# Side chains at the interface of a minibinder and a Spo0A C-terminal domain protein

The target is the sporulation initiation factor Spo0A C-terminal domain-containing protein from Eubacteriales.

Target sequence: MNNITLALQGIGVPAHVVGYEYLKSALSICMDNPKAVYSMTTGLYPAIAKTHGTTPSKVERGIRHAIEICWDRCDISTLASTFGPIVGAREKRPANSEFIAALAEQLRMEADANAN

Starting minibinder: SEKEEDIKLMKEAIKINKKKLKEEFPDDEIDDEDAENFLYSDAGGFAEVVKDFSKIAGLKLSDEEIKEKYKEFLKAKEETDDIVEAAVEVIVR

Co-folded model of the target and the binder:
Amino acid sequence: MNNITLALQGIGVPAHVVGYEYLKSALSICMDNPKAVYSMTTGLYPAIAKTHGTTPSKVERGIRHAIEICWDRCDISTLASTFGPIVGAREKRPANSEFIAALAEQLRMEADANAN
Amino acid sequence: SEKEEDIKLMKEAIKINKKKLKEEFPDDEIDDEDAENFLYSDAGGFAEVVKDFSKIAGLKLSDEEIKEKYKEFLKAKEETDDIVEAAVEVIVR
């Protein structure tokens, strides 16, 4: 949980947009269940919507907006170190599933490296 | 043009699936743009739209072909702001 917050803040996802909270939930779910990014419409968005008392389409829109903000504002070196040289070098924001999958994988790798 | 007609048919398929979403989530107020982004969020939503598009347009695509088209769609949308157009281009070549 704290590692998720640090990662989102580090790439410039603003804490005041609703997508920030949705992304925290998405990353928590996907770190435990990597397959969740393959069921966005039937699994991940509805689950997040229930947690936050909202609707699946608002979850998608909130996440999309949060990603747009951070992709516009974060410097290229930070995105490349976080998402790798292919995804992180793209001018256009990644899809919600691509963003979540990449960041969840980064967080999982950091957790595995720290767990001896 | 034929491309513009295919875009209209894809939008009709999206509206069919938007209606299905409204039935499943009655409190979800979703406009056409949000429906596009929502439905194309994964291979499953893409496949449901493409199946309906294929019925309307008279195309026959297997489930496996649709999965490959989704991979092509993900690449194509990096190059455009219009995700419906990207889907049409990939599906009809």

Structures and outcomes alike are computed predictions here, not measurements.

## Helices 2 and 3

With tryptophan in place of the binder's Ser41, predicted affinity for the target falls. This helix 2 serine sits against target Tyr45 and hydrogen-bonds to it. An indole probably cannot reproduce the geometry of that small hydroxyl, although the mutant has no reliable pose to confirm this. The starting design remains the running best.

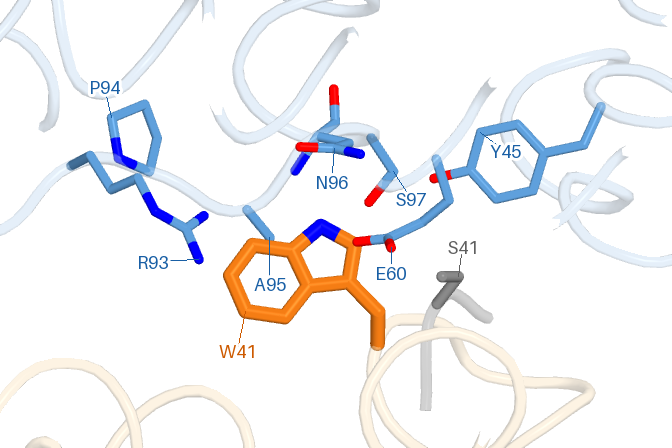
Tryptophan (orange) in place of Ser41 (gray), laid onto the earlier pose, with target residues in blue, including Tyr45, Glu60 and Asn96. Dashes in these pictures mark polar contacts in a single prediction; the text follows the consensus of the predictions, so the two can differ.

Against the same baseline, valine in place of Ser41 sharply lowers predicted affinity. Again the binder cannot be placed with confidence. Valine is much smaller than tryptophan yet fares worse, so bulk alone is a poor explanation. Both mutations remove the hydroxyl, which suggests that the bond to target Tyr45 matters.

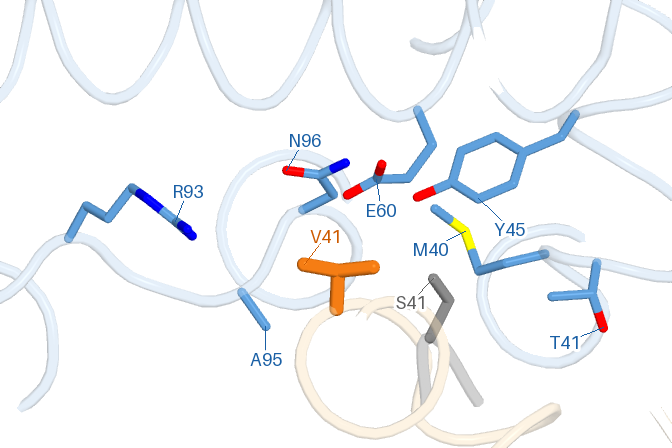
Valine in place of Ser41, with target Met40, Thr41 and Tyr45.

Modeling suggests that aspartate in place of the binder's Glu48 greatly loosens binding. This helix 3 residue has no steady partner on the target, and the mutant's pose is uncertain, so the contacts do not explain the loss. Aspartate's weaker preference for helices may contribute.

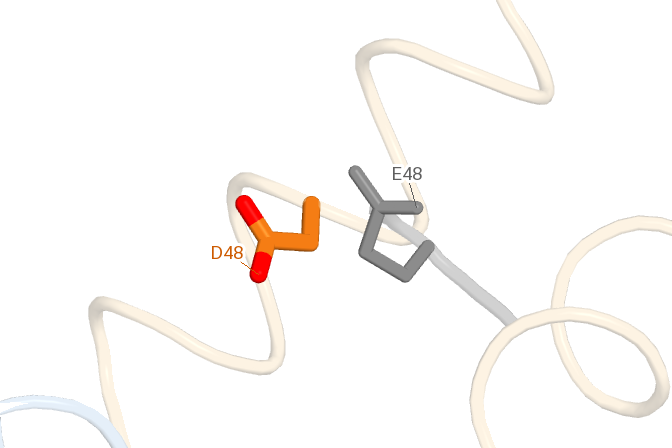
Aspartate in place of Glu48, with no target residue close enough to draw.

The mutant with phenylalanine in place of Asn37 is predicted to bind far less strongly than the running best. The asparagine, on helix 2, lies against target Arg64, while the mutant finds no dependable pose. A large nonpolar ring may be a poor fit at this polar spot.

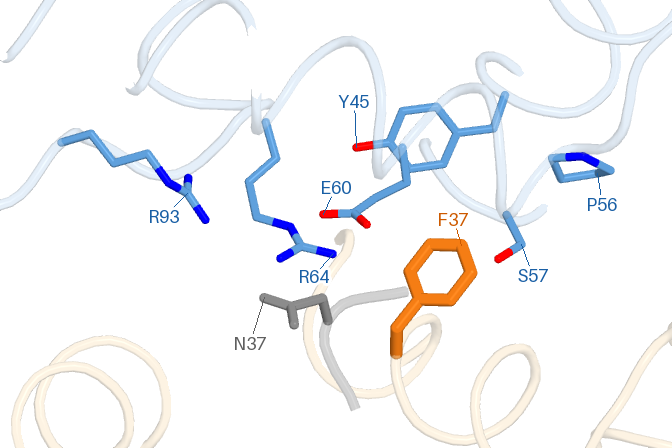
Phenylalanine in place of Asn37, with target Tyr45, Glu60 and Arg64.

## Helix 4 and the loop after helix 1

With glutamine in place of the binder's Glu78, predicted affinity rises. The glutamate, on helix 4, forms a salt bridge with target Arg90 but also sits near the like charge of target Glu98. Glutamine gives up the bridge, rests against target Arg90 and Lys92, and hydrogen-bonds to the backbone of Lys92 and Arg93. The new bonds and the relief from repulsion plausibly outweigh the lost ion pair. This mutant becomes the running best.

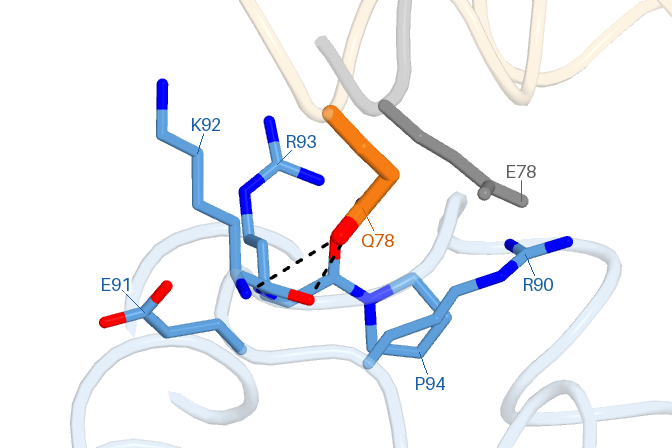
Glutamine in place of Glu78, with target Arg90, Lys92 and Arg93.

From that new baseline, lysine in place of the binder's Asp28 lowers predicted affinity steeply. This loop aspartate nestles against target Thr55, Pro56 and Ser57, hydrogen-bonding to Thr55 and to both the side chain and backbone of Ser57. The mutant gives no trustworthy pose, presumably because a long, positive side chain cannot accept those bonds.

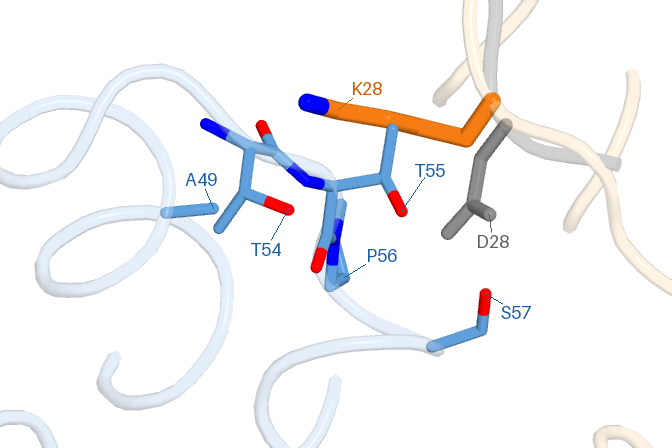
Lysine in place of Asp28, laid onto the earlier pose, with target Thr55, Pro56 and Ser57.

The modeled complex suggests that tryptophan in place of the binder's Glu79 loosens binding a great deal. The glutamate only grazes target Lys92, whereas the tryptophan leans on target Glu98 and the binder shifts. Binder Phe25, Glu29 and Glu33 pick up contacts with target Thr41, Arg61 and Arg64, respectively, but binder Asp81 loses its salt bridge to Lys92. The new contacts apparently do not make up for disturbing the original fit.

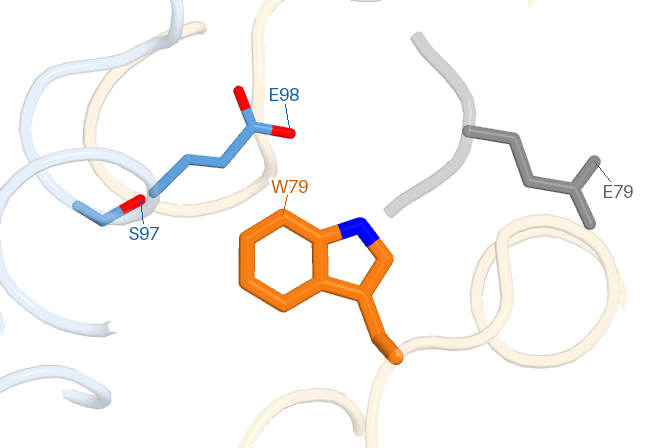
Tryptophan in place of Glu79, with the old binder laid onto the new pose, beside target Ser97 and Glu98.

The mutant with glutamine in place of Asp27 is expected to bind much more weakly than the running best. The aspartate hardly reaches target Thr55 and the mutant's placement is uncertain, so direct contacts offer little explanation. Asp27 might help shape the loop that presents its neighbor Asp28.

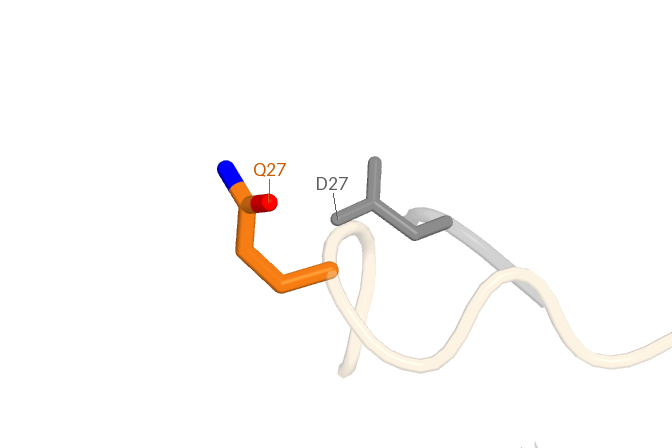
Glutamine in place of Asp27, laid onto the earlier pose, with no target residue near enough to show.

## Nonpolar side chains from helix 1 to helix 2

With lysine in place of the binder's Leu21, predicted affinity falls sharply. The leucine extends from helix 1 to cover target Thr41, which binder Phe38 also touches. No convincing pose emerges for the mutant, but the likely cost is a charge introduced into closely packed surroundings.

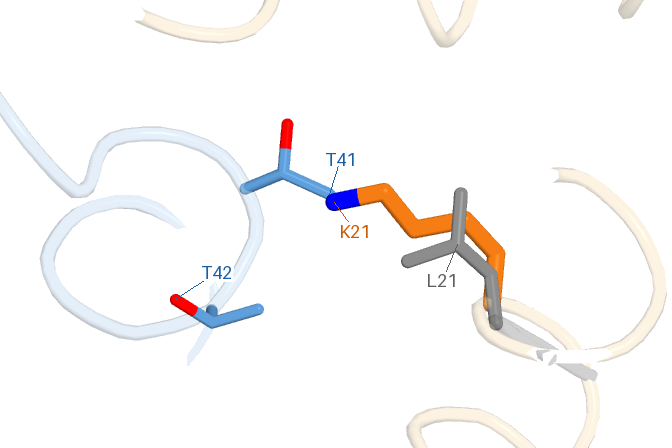
Lysine in place of Leu21, laid onto the earlier pose, with target Thr41 and Thr42.

Relative to the running best, leucine in place of the binder's Tyr40 greatly lowers computed affinity. The tyrosine, on helix 2, lies over Pro94 and Ala95 in a target loop, while leucine keeps no lasting contact. Hydrophobicity alone seems insufficient without the reach and flat face of the ring.

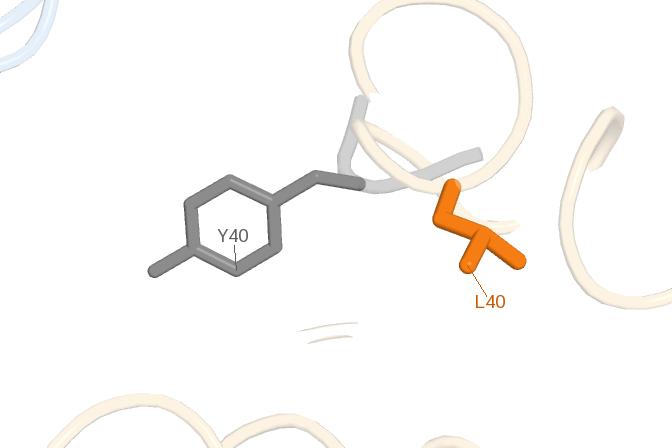
Leucine in place of Tyr40, with the old binder laid onto the new pose and no target residue within drawing range.

Modeling suggests that leucine in place of the binder's Phe25 severely loosens binding. From the loop after helix 1, the phenyl ring meets target Pro46 and Pro56. Aromatic faces pair well with proline rings, and leucine may be too small to span both, though the mutant's pose is too uncertain to tell.

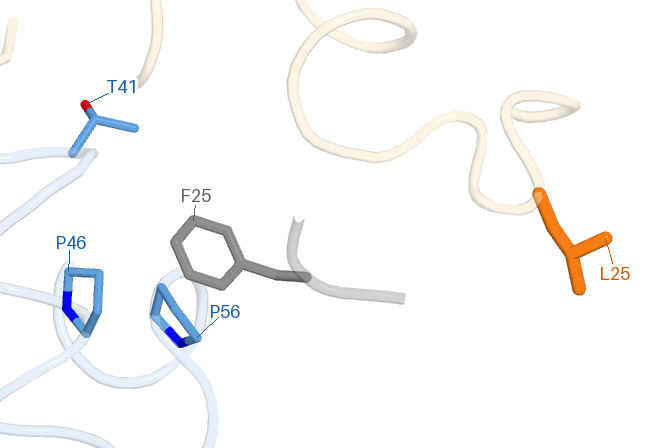
Leucine in place of Phe25, laid onto the earlier pose, with target Thr41, Pro46 and Pro56.

## The start of helix 3

The mutant with proline in place of Ala43 is predicted to bind more strongly than the running best. Alanine makes no consistent contact, whereas proline fits against target Tyr38 and Ser97. Hydrogen bonds also appear from binder Tyr40 to the backbone of target Arg93, and from binder Tyr70 to target Ser97. Proline suits the first turn of a helix, and may stiffen this one while adding contact surface. It is carried forward with Gln78.

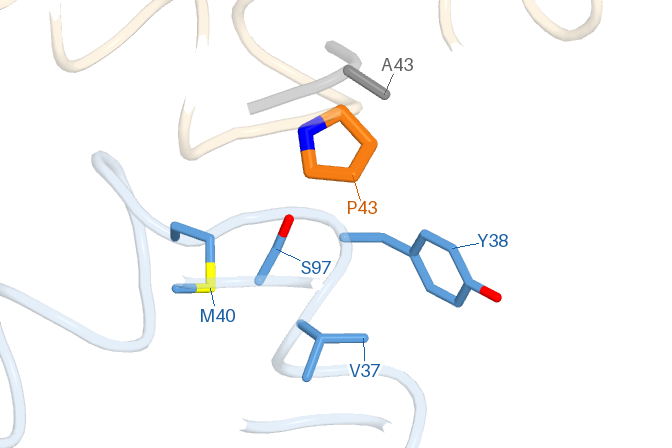
Proline in place of Ala43, with target Val37, Tyr38 and Ser97.

## The rim of the interface

Against this running best, asparagine in place of the binder's Lys77 lowers predicted affinity. The lysine, on helix 4, only brushes target Lys92, and the asparagine gains a hydrogen bond to it through its own backbone. The contacts therefore do not account for the decline, which could reflect asparagine's lower helix propensity.

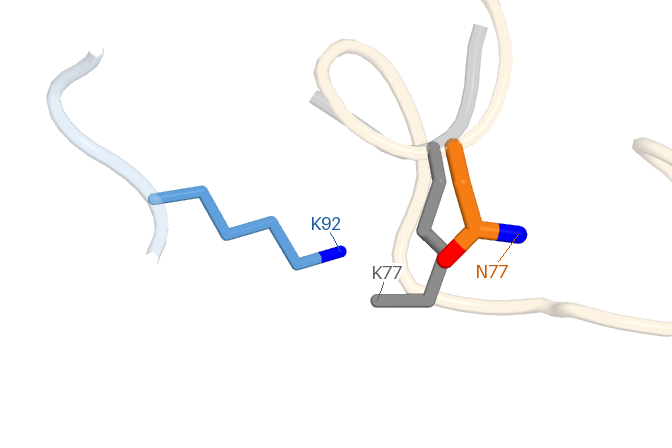
Asparagine in place of Lys77, with target Lys92.

The modeled complex suggests that leucine in place of the binder's Glu24 leaves binding about the same. Either side chain, on helix 1, just skims target Thr42. Elsewhere, binder Asp81 settles against target Lys92, while binder Tyr40 loses its bond to the backbone of target Arg93. The mutation is not kept.

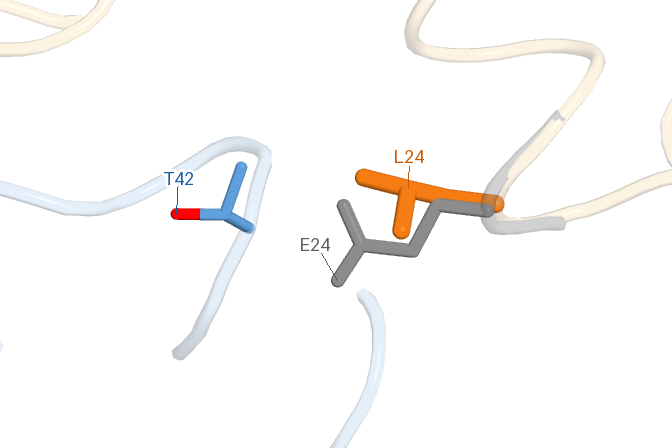
Leucine in place of Glu24, with target Thr42.

## The target-facing sides of helices 4 and 3

The mutant with asparagine in place of Tyr70 is expected to bind far less strongly than the running best. The tyrosine reaches from helix 4 to hydrogen-bond with target Ser97. The mutant has no reliable pose, perhaps because asparagine is too short for that bond or because the ring also supports the binder's fold.

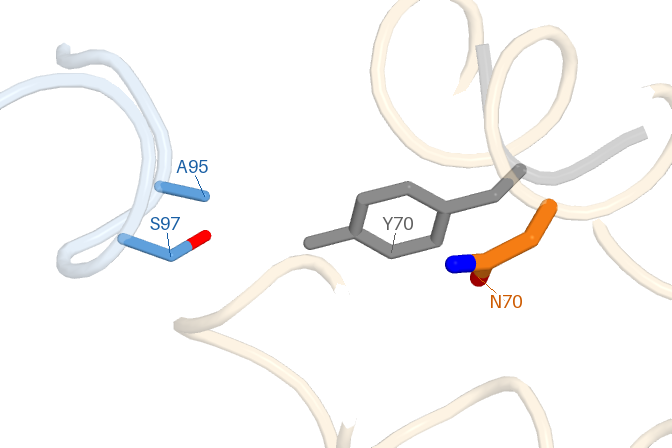
Asparagine in place of Tyr70, laid onto the earlier pose, with target Ala95 and Ser97.

With glutamate in place of the binder's Leu74, predicted affinity drops steeply. Leucine rests against target Glu98, where another carboxylate would probably be repelled. The glutamate holds no steady contact, the binder shifts, and its Tyr40 loses both its packing against target Pro94 and its bonds to the backbone of Arg93 and Ala95.

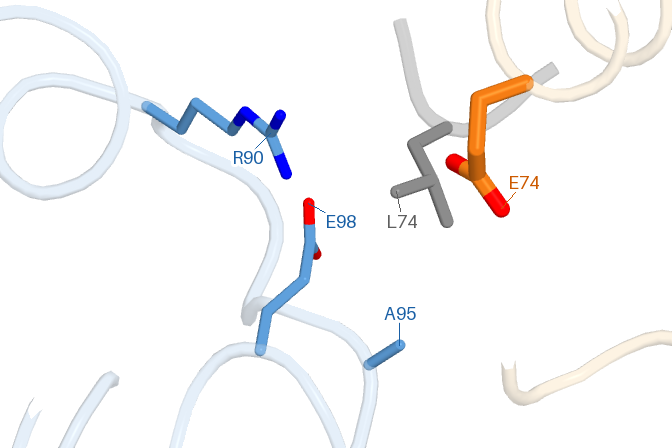
Glutamate in place of Leu74, with target Arg90, Ala95 and Glu98.

With the running best as the baseline, phenylalanine in place of the binder's Gly45 raises predicted affinity. Glycine offers the target no stable contact, whereas the ring reaches from helix 3 to target Thr41. Binder Ser41 also gains a backbone-to-backbone hydrogen bond with target Ser97, though binder Phe38 no longer rests on target Tyr45. The ring probably fills unused space, and replacing glycine may steady the helix. The mutation is kept.

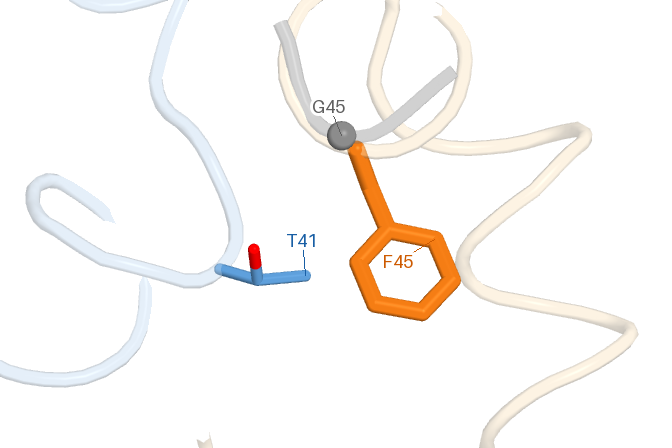
Phenylalanine in place of Gly45, with target Thr41.

## The whole interface

The best design overall carries Pro43, Phe45 and Gln78. Its modeled interface is confident, and it is predicted to bind far better than the start.

Its sequence: SEKEEDIKLMKEAIKINKKKLKEEFPDDEIDDEDAENFLYSDPGFFAEVVKDFSKIAGLKLSDEEIKEKYKEFLKAKQETDDIVEAAVEVIVR

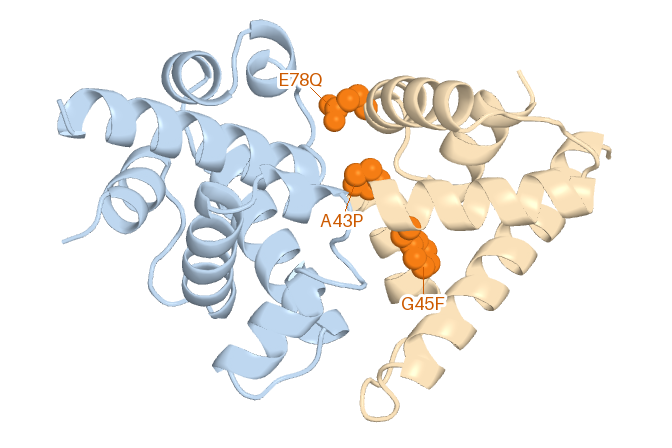
The final complex, with the target pale blue, the binder pale orange and the side chains that differ from the start as orange spheres.

The predictions favor aromatic rings against the target's prolines: binder Phe25 on Pro46 and Pro56, and binder Tyr40 on Pro94. They also favor nonpolar cover for target Thr41 from binder Leu21, Phe38 and Phe45, and a proline at binder position 43 against target Tyr38.

The preferred polar contacts are a short acid at binder position 28 for target Thr55 and Ser57, a small hydroxyl at 41 for target Tyr45, and a tyrosine at 70 for target Ser97. Binder Asp34, Asp42 and Asp81 engage target Arg61, Thr41 and Lys92, respectively, though like Phe38 they are untested. Near target Glu98, neutral side chains are favored, with leucine at 74 and, at 78, a glutamine that bonds to the target's backbone.

The predictions argue against acids at 74 or 78, positive charge at 21 or 28, and large rings at 37, 41 or 79. They also favor keeping binder Asp27, Glu48 and Lys77, which seem to matter despite making little or no contact with the target.